Client: I have a nanobody to improve, and its site poses an awkward chemical problem. Greasy and aromatic side chains on the target's helices sit right beside acidic and basic ones, so a binder has to bury nonpolar surface without stranding a charge. The target is an addiction module protein from Chloroflexota, possibly one domain of it. Here are the two chains, each numbered sequentially from its first residue.

Target: MDQWLEKFWGEVLSRDPQRILAAMDSLEDDQEREAIIAHLRRMATEEGWAEPQRISAESALTALGIDS

Starting nanobody: QVQLVESGGGSVQAGGSLRLSCAASGSTFRISAMGWFRQAPGKEREGVAALNTGGGSTYYADSVKGRFTVSLDNAKNTVYLQMNSLKPEDTALYYCAAGLGSFSDYLNPAYYIYWGQGTQVTVSA

Computed backbone of the complex, before any changes:
């Protein structure tokens, strides 16, 4: 039922700006959008995240026009 | 928004037990996964134990199976981690995390969008 969420993360972390923007635009809840952005900042900046996760999160933030 | 508050960390001798608690508050109705992750100094966060809040399915890292038990009190939106037979290698900062929806890998920290501040667990030899 919620398999779309795993697909959603695949698009957000794809490092492809067009896929990232489309996935983030699909979110209907502004609070969830902000929580996802906060999570991307956490993955990009905090210690303890794998390098591929950090790079993908940075790519997503860049596509969204968000510098951290 | 969702806030997660961990408690129950501390120091214990090897072989001992601790019970961690994580209370969720705020707009929690969409949370469908909760789990525990840990990070030792200089290492990456790793999944320890997690559960599906709807069906109650539980998932464990191989390194803790048989020793740790994750459980949920739905009435309080509180997840617990009972840690038995603790070893020095269990020493870490333990995080509670919550996610939306269902996953194929409940121990993948990238799928969890809400995180607590962490509670330290230290196990002496």
């Amino acid at each position: 039922m919620d398999q779309w969420l795993e697909k959603f993360w695949g698009e957000v972390l794809s490092r492809d700006p067009q896929r990232i923007l489309a996935a983030m635009d699909s979110l209907e809840d502004d609070q969830e959008r902000e929580a996802i952005i906060a999570h991307l900042r956490r993955m990009a900046t905090e210690e303890g995240w794998a390098e591929p996760q950090r790079i993908s999160a940075e790519s997503a933030l860049t596509a969204l026009g968000i510098d951290s | 928004q969702v806030q997660l508050v961990e408690s129950g960390g501390g120091s214990v001798q090897a072989g001992g037990s601790l019970r961690l608690s994580c209370a969720a508050s705020g707009s929690t109705f969409r949370i469908s996964a909760m789990g525990w992750f840990r990070q030792a100094p200089g290492k990456e966060r790793e999944g320890v134990a997690a559960l599906n809040t709807g069906g109650g399915s539980t998932y464990y890292a191989d390194s803790v199976k048989g020793r740790f038990t994750v459980s949920l009190d739905n009435a309080k939106n509180t997840v617990y981690l009972q840690m038995n037979s603790l070893k020095p290698e269990d020493t870490a900062l333990y995080y509670c995390a919550a996610g939306l929806g269902s996953f194929s890998d409940y121990l993948n920290p990238a799928y969890y969008i809400y995180w607590g501040q962490g509670t330290q667990v230290t196990v002496s030899a």

Consultant: One caution covers everything I say: nothing here has been tested at the bench, and the structures, like every effect on binding, are a model's predictions. At the start, the binder's third loop, CDR3, does most of the work. Its Phe103 and Leu100 pack on the target's Leu5, its Tyr111 on Trp9, and its Ile113 on Trp9, Ile36 and His39. Beside them, the binder's Arg30, in CDR1, forms a salt bridge with the target's Glu32, and its framework Arg45 forms one with Glu46.

Client: Let me begin with Ala110 in CDR3. Is the Ala110Phe variant predicted to be a stronger binder?

Consultant: No, it's a weaker binder by prediction, so the starting design remains the current lead. Ala110 packs on the target's Met43, and its backbone hydrogen-bonds to His39. Phe110 keeps that bond and packs on Trp9, Leu13, Met43 and Gln53. The contacts grow, so they don't explain the loss; perhaps a bulky, rigid ring is costly to fit here.

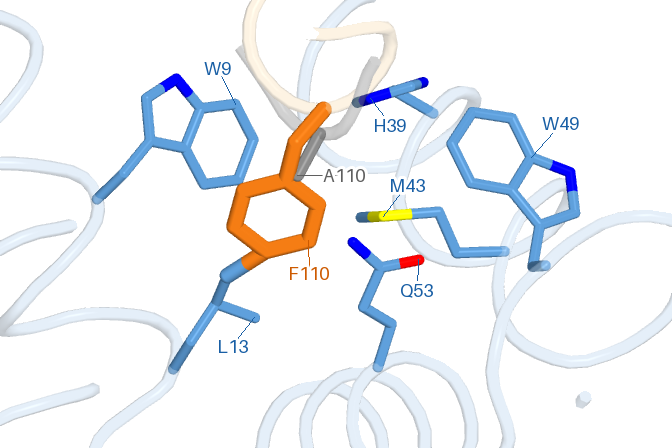
Close-up of Ala110Phe, with the old side chain gray, the new one orange, and the target's Trp9, Leu13, His39, Met43, Trp49 and Gln53 blue. Throughout, dashed lines are the polar contacts of just the one model drawn; a bond that most other predictions lack is treated as absent in the text.

Client: Hypothetically, would Ser104Phe, Tyr111His and Tyr114Leu together, all in CDR3, make this binder worse at binding the target or better?

Consultant: Worse, the model predicts, and the lead stays put. In the lead, Ser104 hydrogen-bonds to the target's Glu6 through both backbone and side chain, Tyr111 packs on Trp9, and Tyr114 packs on Ala35. The variant's pose is too uncertain to say what replaces these. One plausible factor is that phenylalanine has no polar group to offer Glu6, but the three swaps can't be separated.

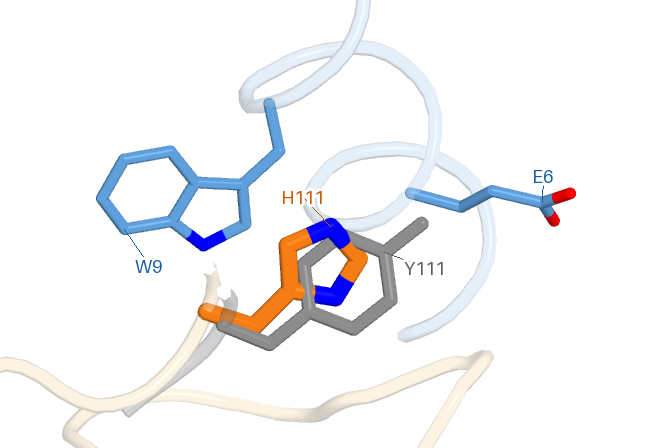
Close-up of Tyr111His, with the target's Glu6 and Trp9.

Client: Following Arg30Ser in CDR1 and Ala110Lys in CDR3, how does the binder compare with the current lead in its predicted binding to the target?

Consultant: It is expected to bind worse than the lead, which is kept. Arg30 packs on the target's Glu32 and pairs with its charge, while Ala110 sits against Met43. No reliable pose shows where Ser30 and Lys110 end up. Serine is uncharged, so losing the attraction to Glu32 may well contribute, though Lys110 could be as much to blame.

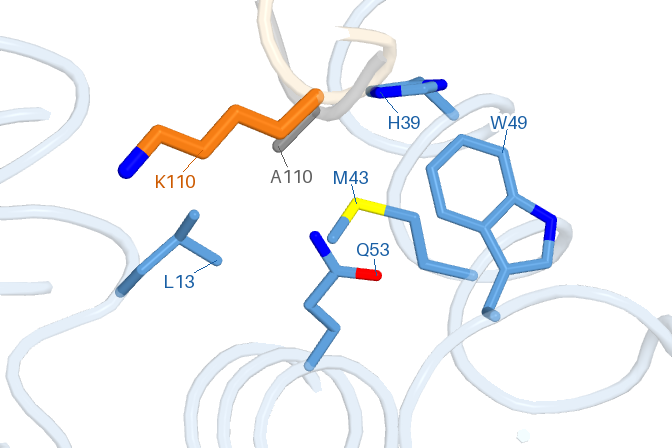
Close-up of Ala110Lys, with the target's Leu13, His39, Met43, Trp49 and Gln53.

Client: Position 110 again, then. Is the Ala110Met variant predicted to be a stronger binder?

Consultant: Yes, stronger by prediction, and Met110 is carried into the current lead. The backbone hydrogen bond to the target's His39 survives. The side chain now packs on Leu13, where alanine packed on Met43. This is a single swap, so the gain belongs to it. A likely reason is that methionine is long, nonpolar and flexible, which suits a greasy neighbor such as Leu13.

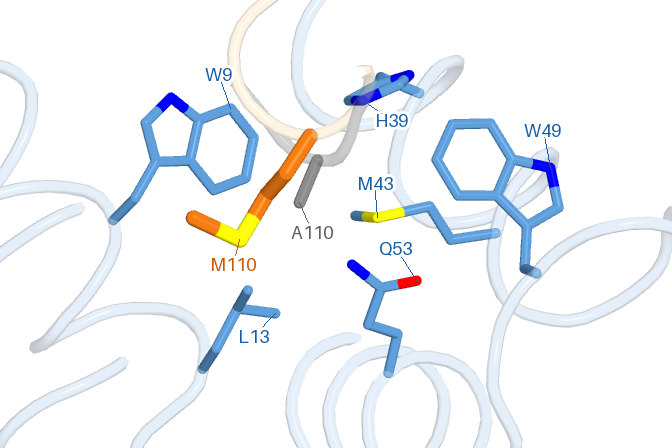
Close-up of Ala110Met, with the target's Trp9, Leu13, His39, Met43, Trp49 and Gln53.

Client: Hypothetically, would Gly99Ala plus Ile113Tyr, both in CDR3, make this binder worse at binding the target or better?

Consultant: Better, according to the model, and both swaps join the lead. Gly99 has no steady contact, and Ala99 only grazes the target's Leu5. The larger change is at 113. Isoleucine packs on Trp9, Ile36 and His39; tyrosine gives up Trp9 but packs on Leu5, Glu32, Ala35, Ile36 and His39, and hydrogen-bonds to Glu32. Elsewhere, the binder's Arg30 gains a salt bridge with Asp29, and its Ser102 side chain now hydrogen-bonds to the backbone of Gln3 and Trp4. Tyrosine's mix of ring and hydroxyl plausibly suits this half-greasy, half-acidic spot, but the pair was not split.

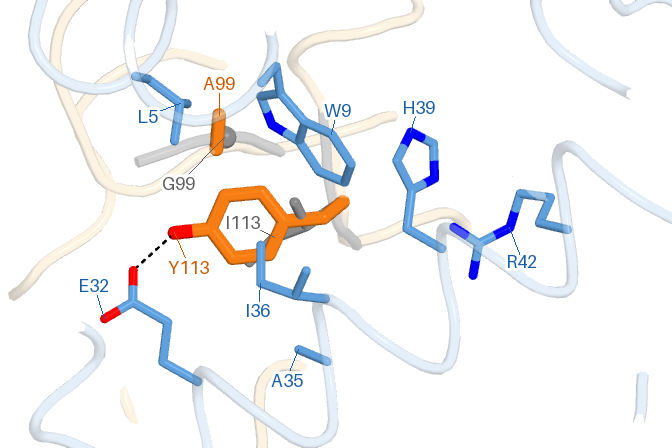
Close-up of Ile113Tyr and Gly99Ala, with the target's Leu5, Trp9, Glu32, Ala35, Ile36, His39 and Arg42.

Client: Following Phe29Ser in CDR1, how does the binder compare with the current lead in its predicted binding to the target?

Consultant: It is predicted to bind comparably, so the lead is unchanged. Neither Phe29 nor Ser29 makes a steady contact with the target, which fits the flat result. The one difference noted is a new hydrogen bond from the backbone of the binder's Ser104 to the target's Gln3, and it brings no predicted benefit.

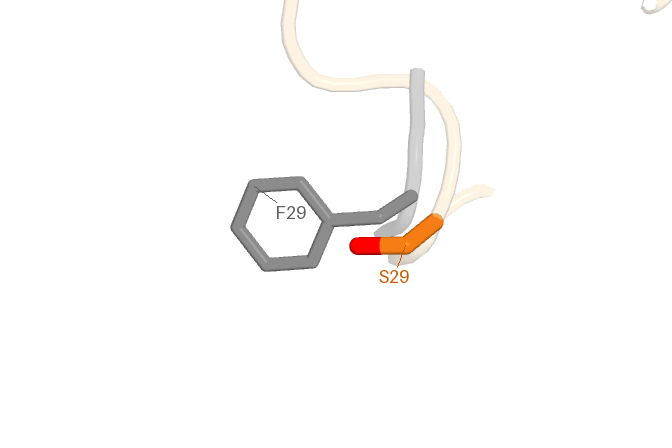
Close-up of Phe29Ser, where no target residue is close enough to be drawn.

Client: Back to CDR3. Is the variant with Phe103Val, Tyr111Arg and Tyr114Leu predicted to be a stronger binder?

Consultant: No, it's a far weaker binder by prediction, and the lead stands. In that lead, Phe103 packs on the target's Leu5 and Glu6, Tyr111 on Glu6 and Trp9, and Tyr114 on Ala35. The variant has no dependable pose to compare. All three swaps remove an aromatic ring, a probable cause of the drop, but no single one can be blamed.

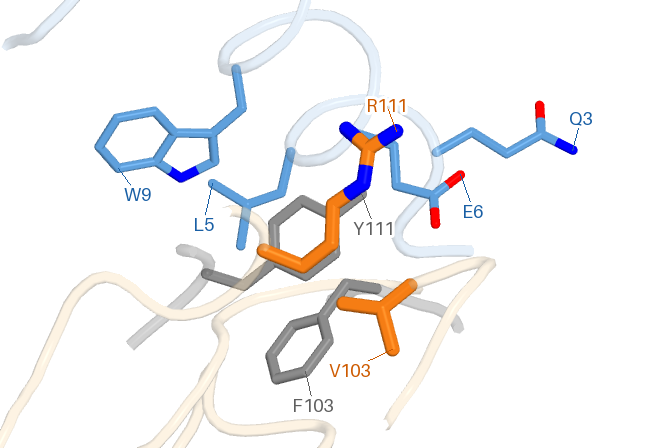
Close-up of Tyr111Arg and Phe103Val, with the target's Gln3, Leu5, Glu6 and Trp9.

Client: Hypothetically, would Ser104Pro with Tyr114Val make this binder worse at binding the target or better?

Consultant: Much worse, the model predicts, and neither swap is kept. Pro104 still packs on the target's Gln3 and Glu6, but both of serine's hydrogen bonds to Glu6 are gone. Val114 no longer reaches Ala35, and the binder's Phe103 loses Glu6. A new hydrogen bond from the binder's Trp115 to His39 doesn't make up for this. Proline has neither a hydroxyl nor a backbone N-H, so the lost bonds to Glu6 are a reasonable suspect, with Tyr114Val a possible accomplice.

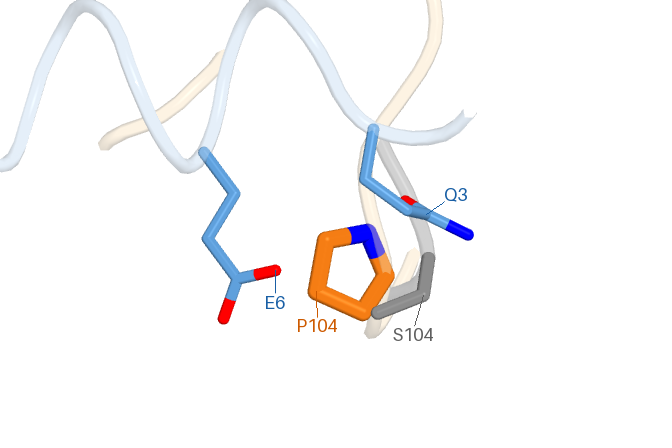
Close-up of Ser104Pro, with the target's Gln3 and Glu6.

Client: Following Ser102Ala, Tyr112Gln and Tyr113Ala, how does the binder compare with the current lead in its predicted binding to the target?

Consultant: It is predicted to bind far worse than the lead, which doesn't change. Ser102 packs on the target's Asp2 and Gln3, and hydrogen-bonds along the stretch from Gln3 to Leu5. Tyr112 holds His39 through its backbone, and Tyr113 covers the patch from Leu5 to His39. The new pose isn't trustworthy. Cutting Tyr113 down to alanine removes a lot of contact surface, which probably hurts, but the other two swaps may share the damage.

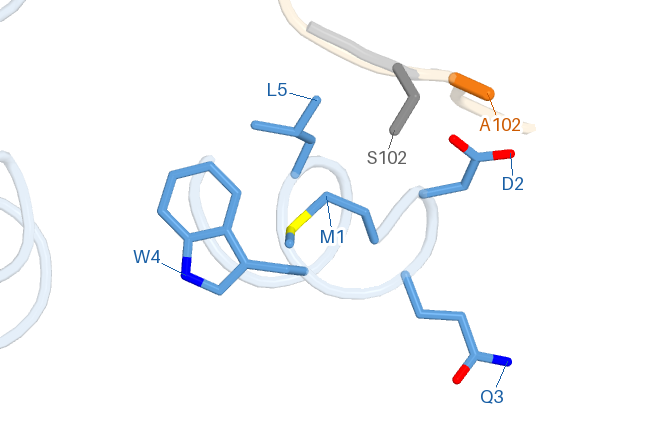
Close-up of Ser102Ala, with the target's Met1, Asp2, Gln3, Trp4 and Leu5.

Client: Is the variant with Gly101Asp, Ser102Val and Tyr112His predicted to be a stronger binder?

Consultant: No, a far weaker one by prediction, so the lead holds. Gly101 merely brushes the target's Trp4 and Leu5, and Asp101 merely brushes Leu5. Val102 packs on Leu5 but loses serine's hydrogen bonds and its contacts with Asp2 and Gln3. His112 loses the backbone bond to His39. The binder's unchanged Ser104 also loses both bonds to Glu6. An added negative charge close to the acidic Asp2 and Glu6 may be part of the trouble, though the swaps aren't separable.

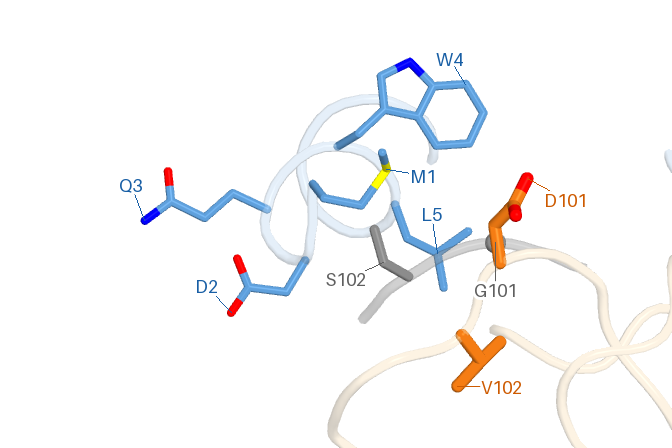
Close-up of Ser102Val and Gly101Asp, with the target's Met1, Asp2, Gln3, Trp4 and Leu5.

Client: Hypothetically, would Pro109Leu, by itself in CDR3, make this binder worse at binding the target or better?

Consultant: Much worse, by prediction, and Pro109 stays. Both proline and leucine pack on the target's Trp49, so the contacts don't account for the fall. Since proline is unusually rigid, it may help hold the loop in shape, but that is only an inference.

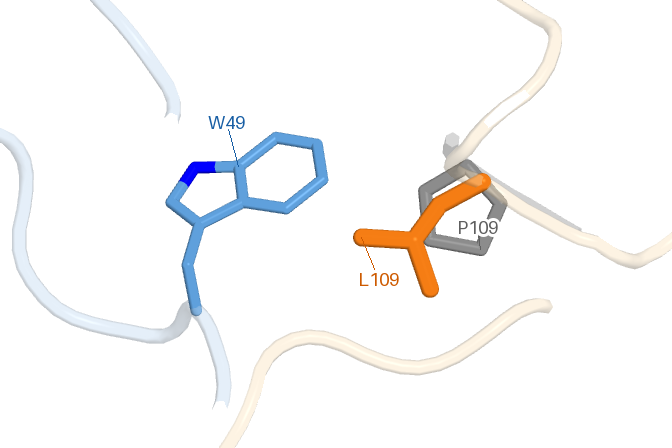
Close-up of Pro109Leu, with the target's Trp49.

Client: Following Ser102Gly, Tyr113Arg and Tyr114Leu, how does the binder compare with the current lead in its predicted binding to the target?

Consultant: It is expected to bind far worse than the lead, and nothing is carried forward. Arg113 forms a salt bridge with the target's Glu32, packs on His39 and gains a backbone hydrogen bond to Arg42, but it gives up Leu5, Ala35 and Ile36. Meanwhile the binder's Arg30 loses its salt bridges with Asp29 and Glu32. Gly102 keeps only the backbone bond to Leu5, and Leu114 loses Ala35. Perhaps two arginines are competing for the same acidic partner, so the new charge adds little.

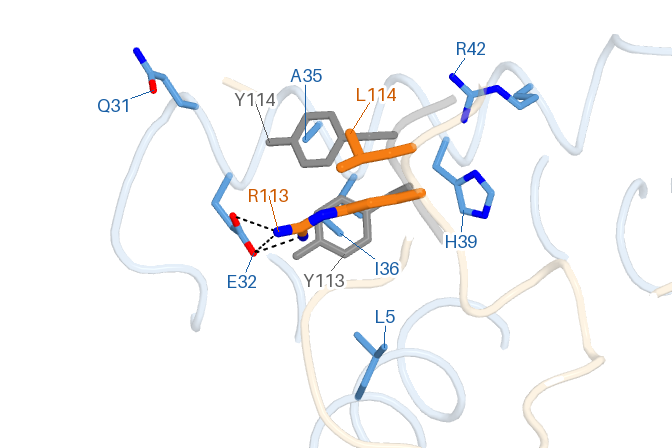
Close-up of Tyr113Arg and Tyr114Leu, with the target's Leu5, Gln31, Glu32, Ala35, Ile36, His39 and Arg42.

Client: Is the Ser102Gln variant, with nothing else altered, predicted to be a stronger binder?

Consultant: No, it binds about as well by prediction, and the lead keeps Ser102. Gln102 still packs on the target's Asp2 and holds the backbone bond to Leu5. It loses the packing on Gln3, the side-chain bonds to the backbone of Gln3 and Trp4, and the backbone bond to Trp4. Those lost contacts therefore seem to matter little to the prediction.

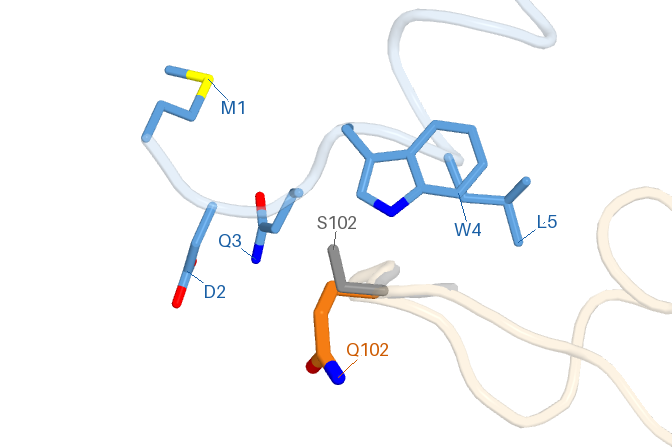
Close-up of Ser102Gln, with the target's Met1, Asp2, Gln3, Trp4 and Leu5.

Client: Hypothetically, would Tyr111Ile alone make this binder worse at binding the target or better?

Consultant: Much worse, the model predicts, so Tyr111 remains. Ile111 still packs on the target's Trp9, adds Leu5 and gains a backbone hydrogen bond to Trp9, but it loses Glu6. Other binder residues pick up contacts too: Asp105 with Glu6, Met110 with Gln53 and Tyr113 with Trp9. A contact tally would not predict this fall. The likeliest reason is the loss of an aromatic ring beside Trp9.

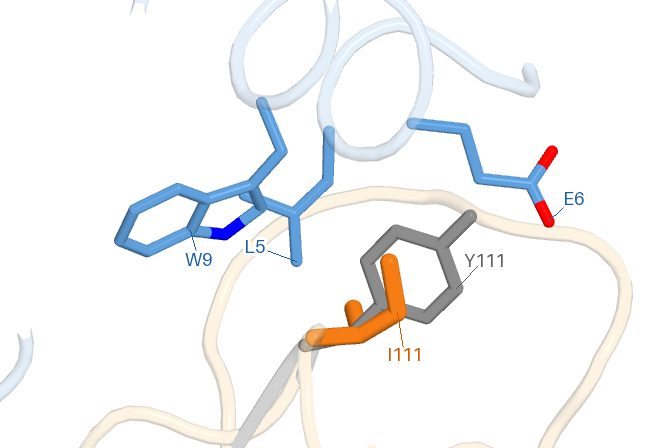
Close-up of Tyr111Ile, with the target's Leu5, Glu6 and Trp9.

Client: Following Met110Glu, Tyr111Phe and Tyr112Lys, how does the binder compare with the current lead in its predicted binding to the target?

Consultant: It is predicted to bind far worse than the lead, which stays as it is. Met110 packs on the target's Leu13, Tyr111 on Glu6 and Trp9, and the backbones of Met110 and Tyr112 both hydrogen-bond to His39. What the variant does instead is unclear, as its pose can't be relied on. A charged glutamate is a poor match for Leu13, which may explain part of the loss, but the three swaps come as a set.

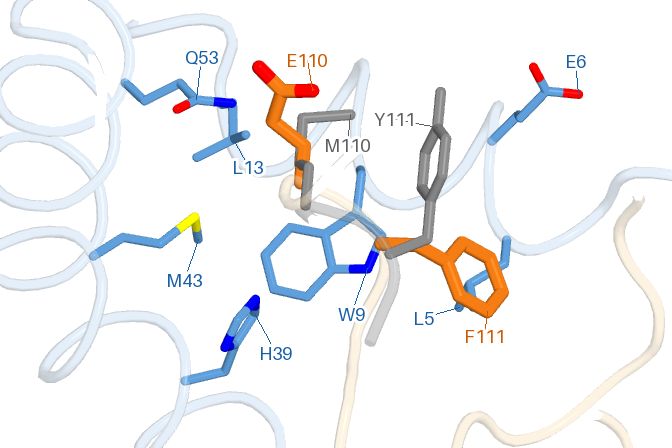
Close-up of Met110Glu and Tyr111Phe, laid onto the earlier design's pose, with the target's Leu5, Glu6, Trp9, Leu13, His39, Met43 and Gln53.

Client: Is the variant with Ser102Trp, Ser104His and Tyr113Val predicted to be a stronger binder?

Consultant: Yes, stronger by prediction, and all three swaps enter the lead. Trp102 packs on the target's Trp4 and keeps the backbone bond to Leu5. His104 keeps both hydrogen bonds to Glu6 and also packs on Trp4 and Glu6. Val113 retains Ala35 and His39 but gives up Leu5, Ile36 and Glu32, including the hydrogen bond. Elsewhere, the binder's Gln39 loses a bond to the backbone of Glu47, and its Phe103 loses Glu6. The new aromatic contacts with Trp4 probably outweigh these losses, though the model doesn't show each swap's share.

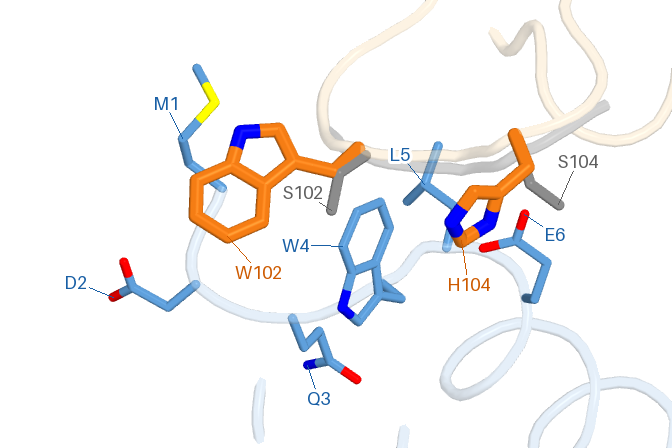
Close-up of Ser102Trp and Ser104His, with the target's Met1, Asp2, Gln3, Trp4, Leu5 and Glu6.

Client: Hypothetically, would His104Lys and Tyr112Ser make this binder worse at binding the target or better?

Consultant: Much worse, by prediction, and the lead is kept. Lys104 only skims the target's Glu6, losing both hydrogen bonds and the packing on Trp4. The binder's Trp102 also loses Trp4 and its backbone bond to Leu5. Ser112 keeps the backbone bond to His39, and Phe103 regains Glu6. Lysine's positive charge might look ideal beside a glutamate, but it lacks histidine's aromatic ring, a plausible reason for the loss. Tyr112Ser may still contribute.

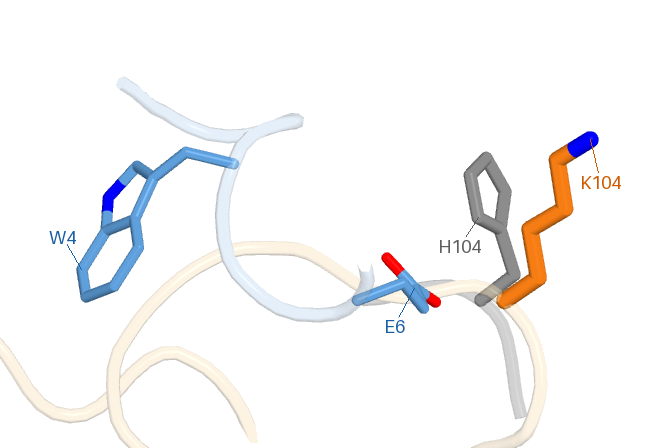
Close-up of His104Lys, with the target's Trp4 and Glu6.

Client: Which design comes out best overall?

Consultant: The one carrying Gly99Ala, Ser102Trp, Ser104His, Ala110Met and, counted from the start, Ile113Val. It is predicted to bind far better than the starting nanobody, and its modelled interface is confident.

Best design: QVQLVESGGGSVQAGGSLRLSCAASGSTFRISAMGWFRQAPGKEREGVAALNTGGGSTYYADSVKGRFTVSLDNAKNTVYLQMNSLKPEDTALYYCAAALGWFHDYLNPMYYVYWGQGTQVTVSA

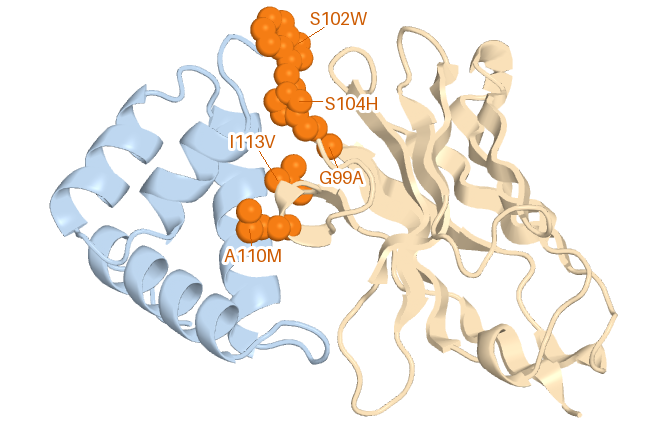
The whole final complex, with the target pale blue, the binder pale orange, and the side chains that differ from the start shown as orange spheres.

Client: So what does this target want from a binder?

Consultant: The predictions favor a CDR3 that is aromatic and nonpolar, with polar groups only where they have a partner.

At 111, keep tyrosine against Trp9: isoleucine alone costs a great deal, and every other replacement sits in a losing set. At 110, use a flexible nonpolar chain such as methionine toward Leu13. Phenylalanine alone is worse, and lysine and glutamate appear only in losing sets. Keep Pro109 by Trp49, even though the contacts don't show why leucine fails.

At 104, choose a side chain that can hydrogen-bond to Glu6. Serine does, and histidine does while also packing on Trp4; phenylalanine, proline and lysine all sit in losing sets. Position 102 is more forgiving: serine and glutamine are predicted equal, and tryptophan belongs to a winning set. Position 113 accepts isoleucine, tyrosine or valine, whereas alanine and arginine occur only in losing sets.

More tentatively, keep Tyr114 on Ala35, Phe103 on Leu5, Tyr112 with its backbone bond to His39, and Arg30 facing Asp29 and Glu32. Their replacements lose every time, but always in company. Phe29 touches nothing and can change freely, at least to serine.

Above all, avoid putting a charge where the target is greasy, and don't judge a swap by how many contacts it makes.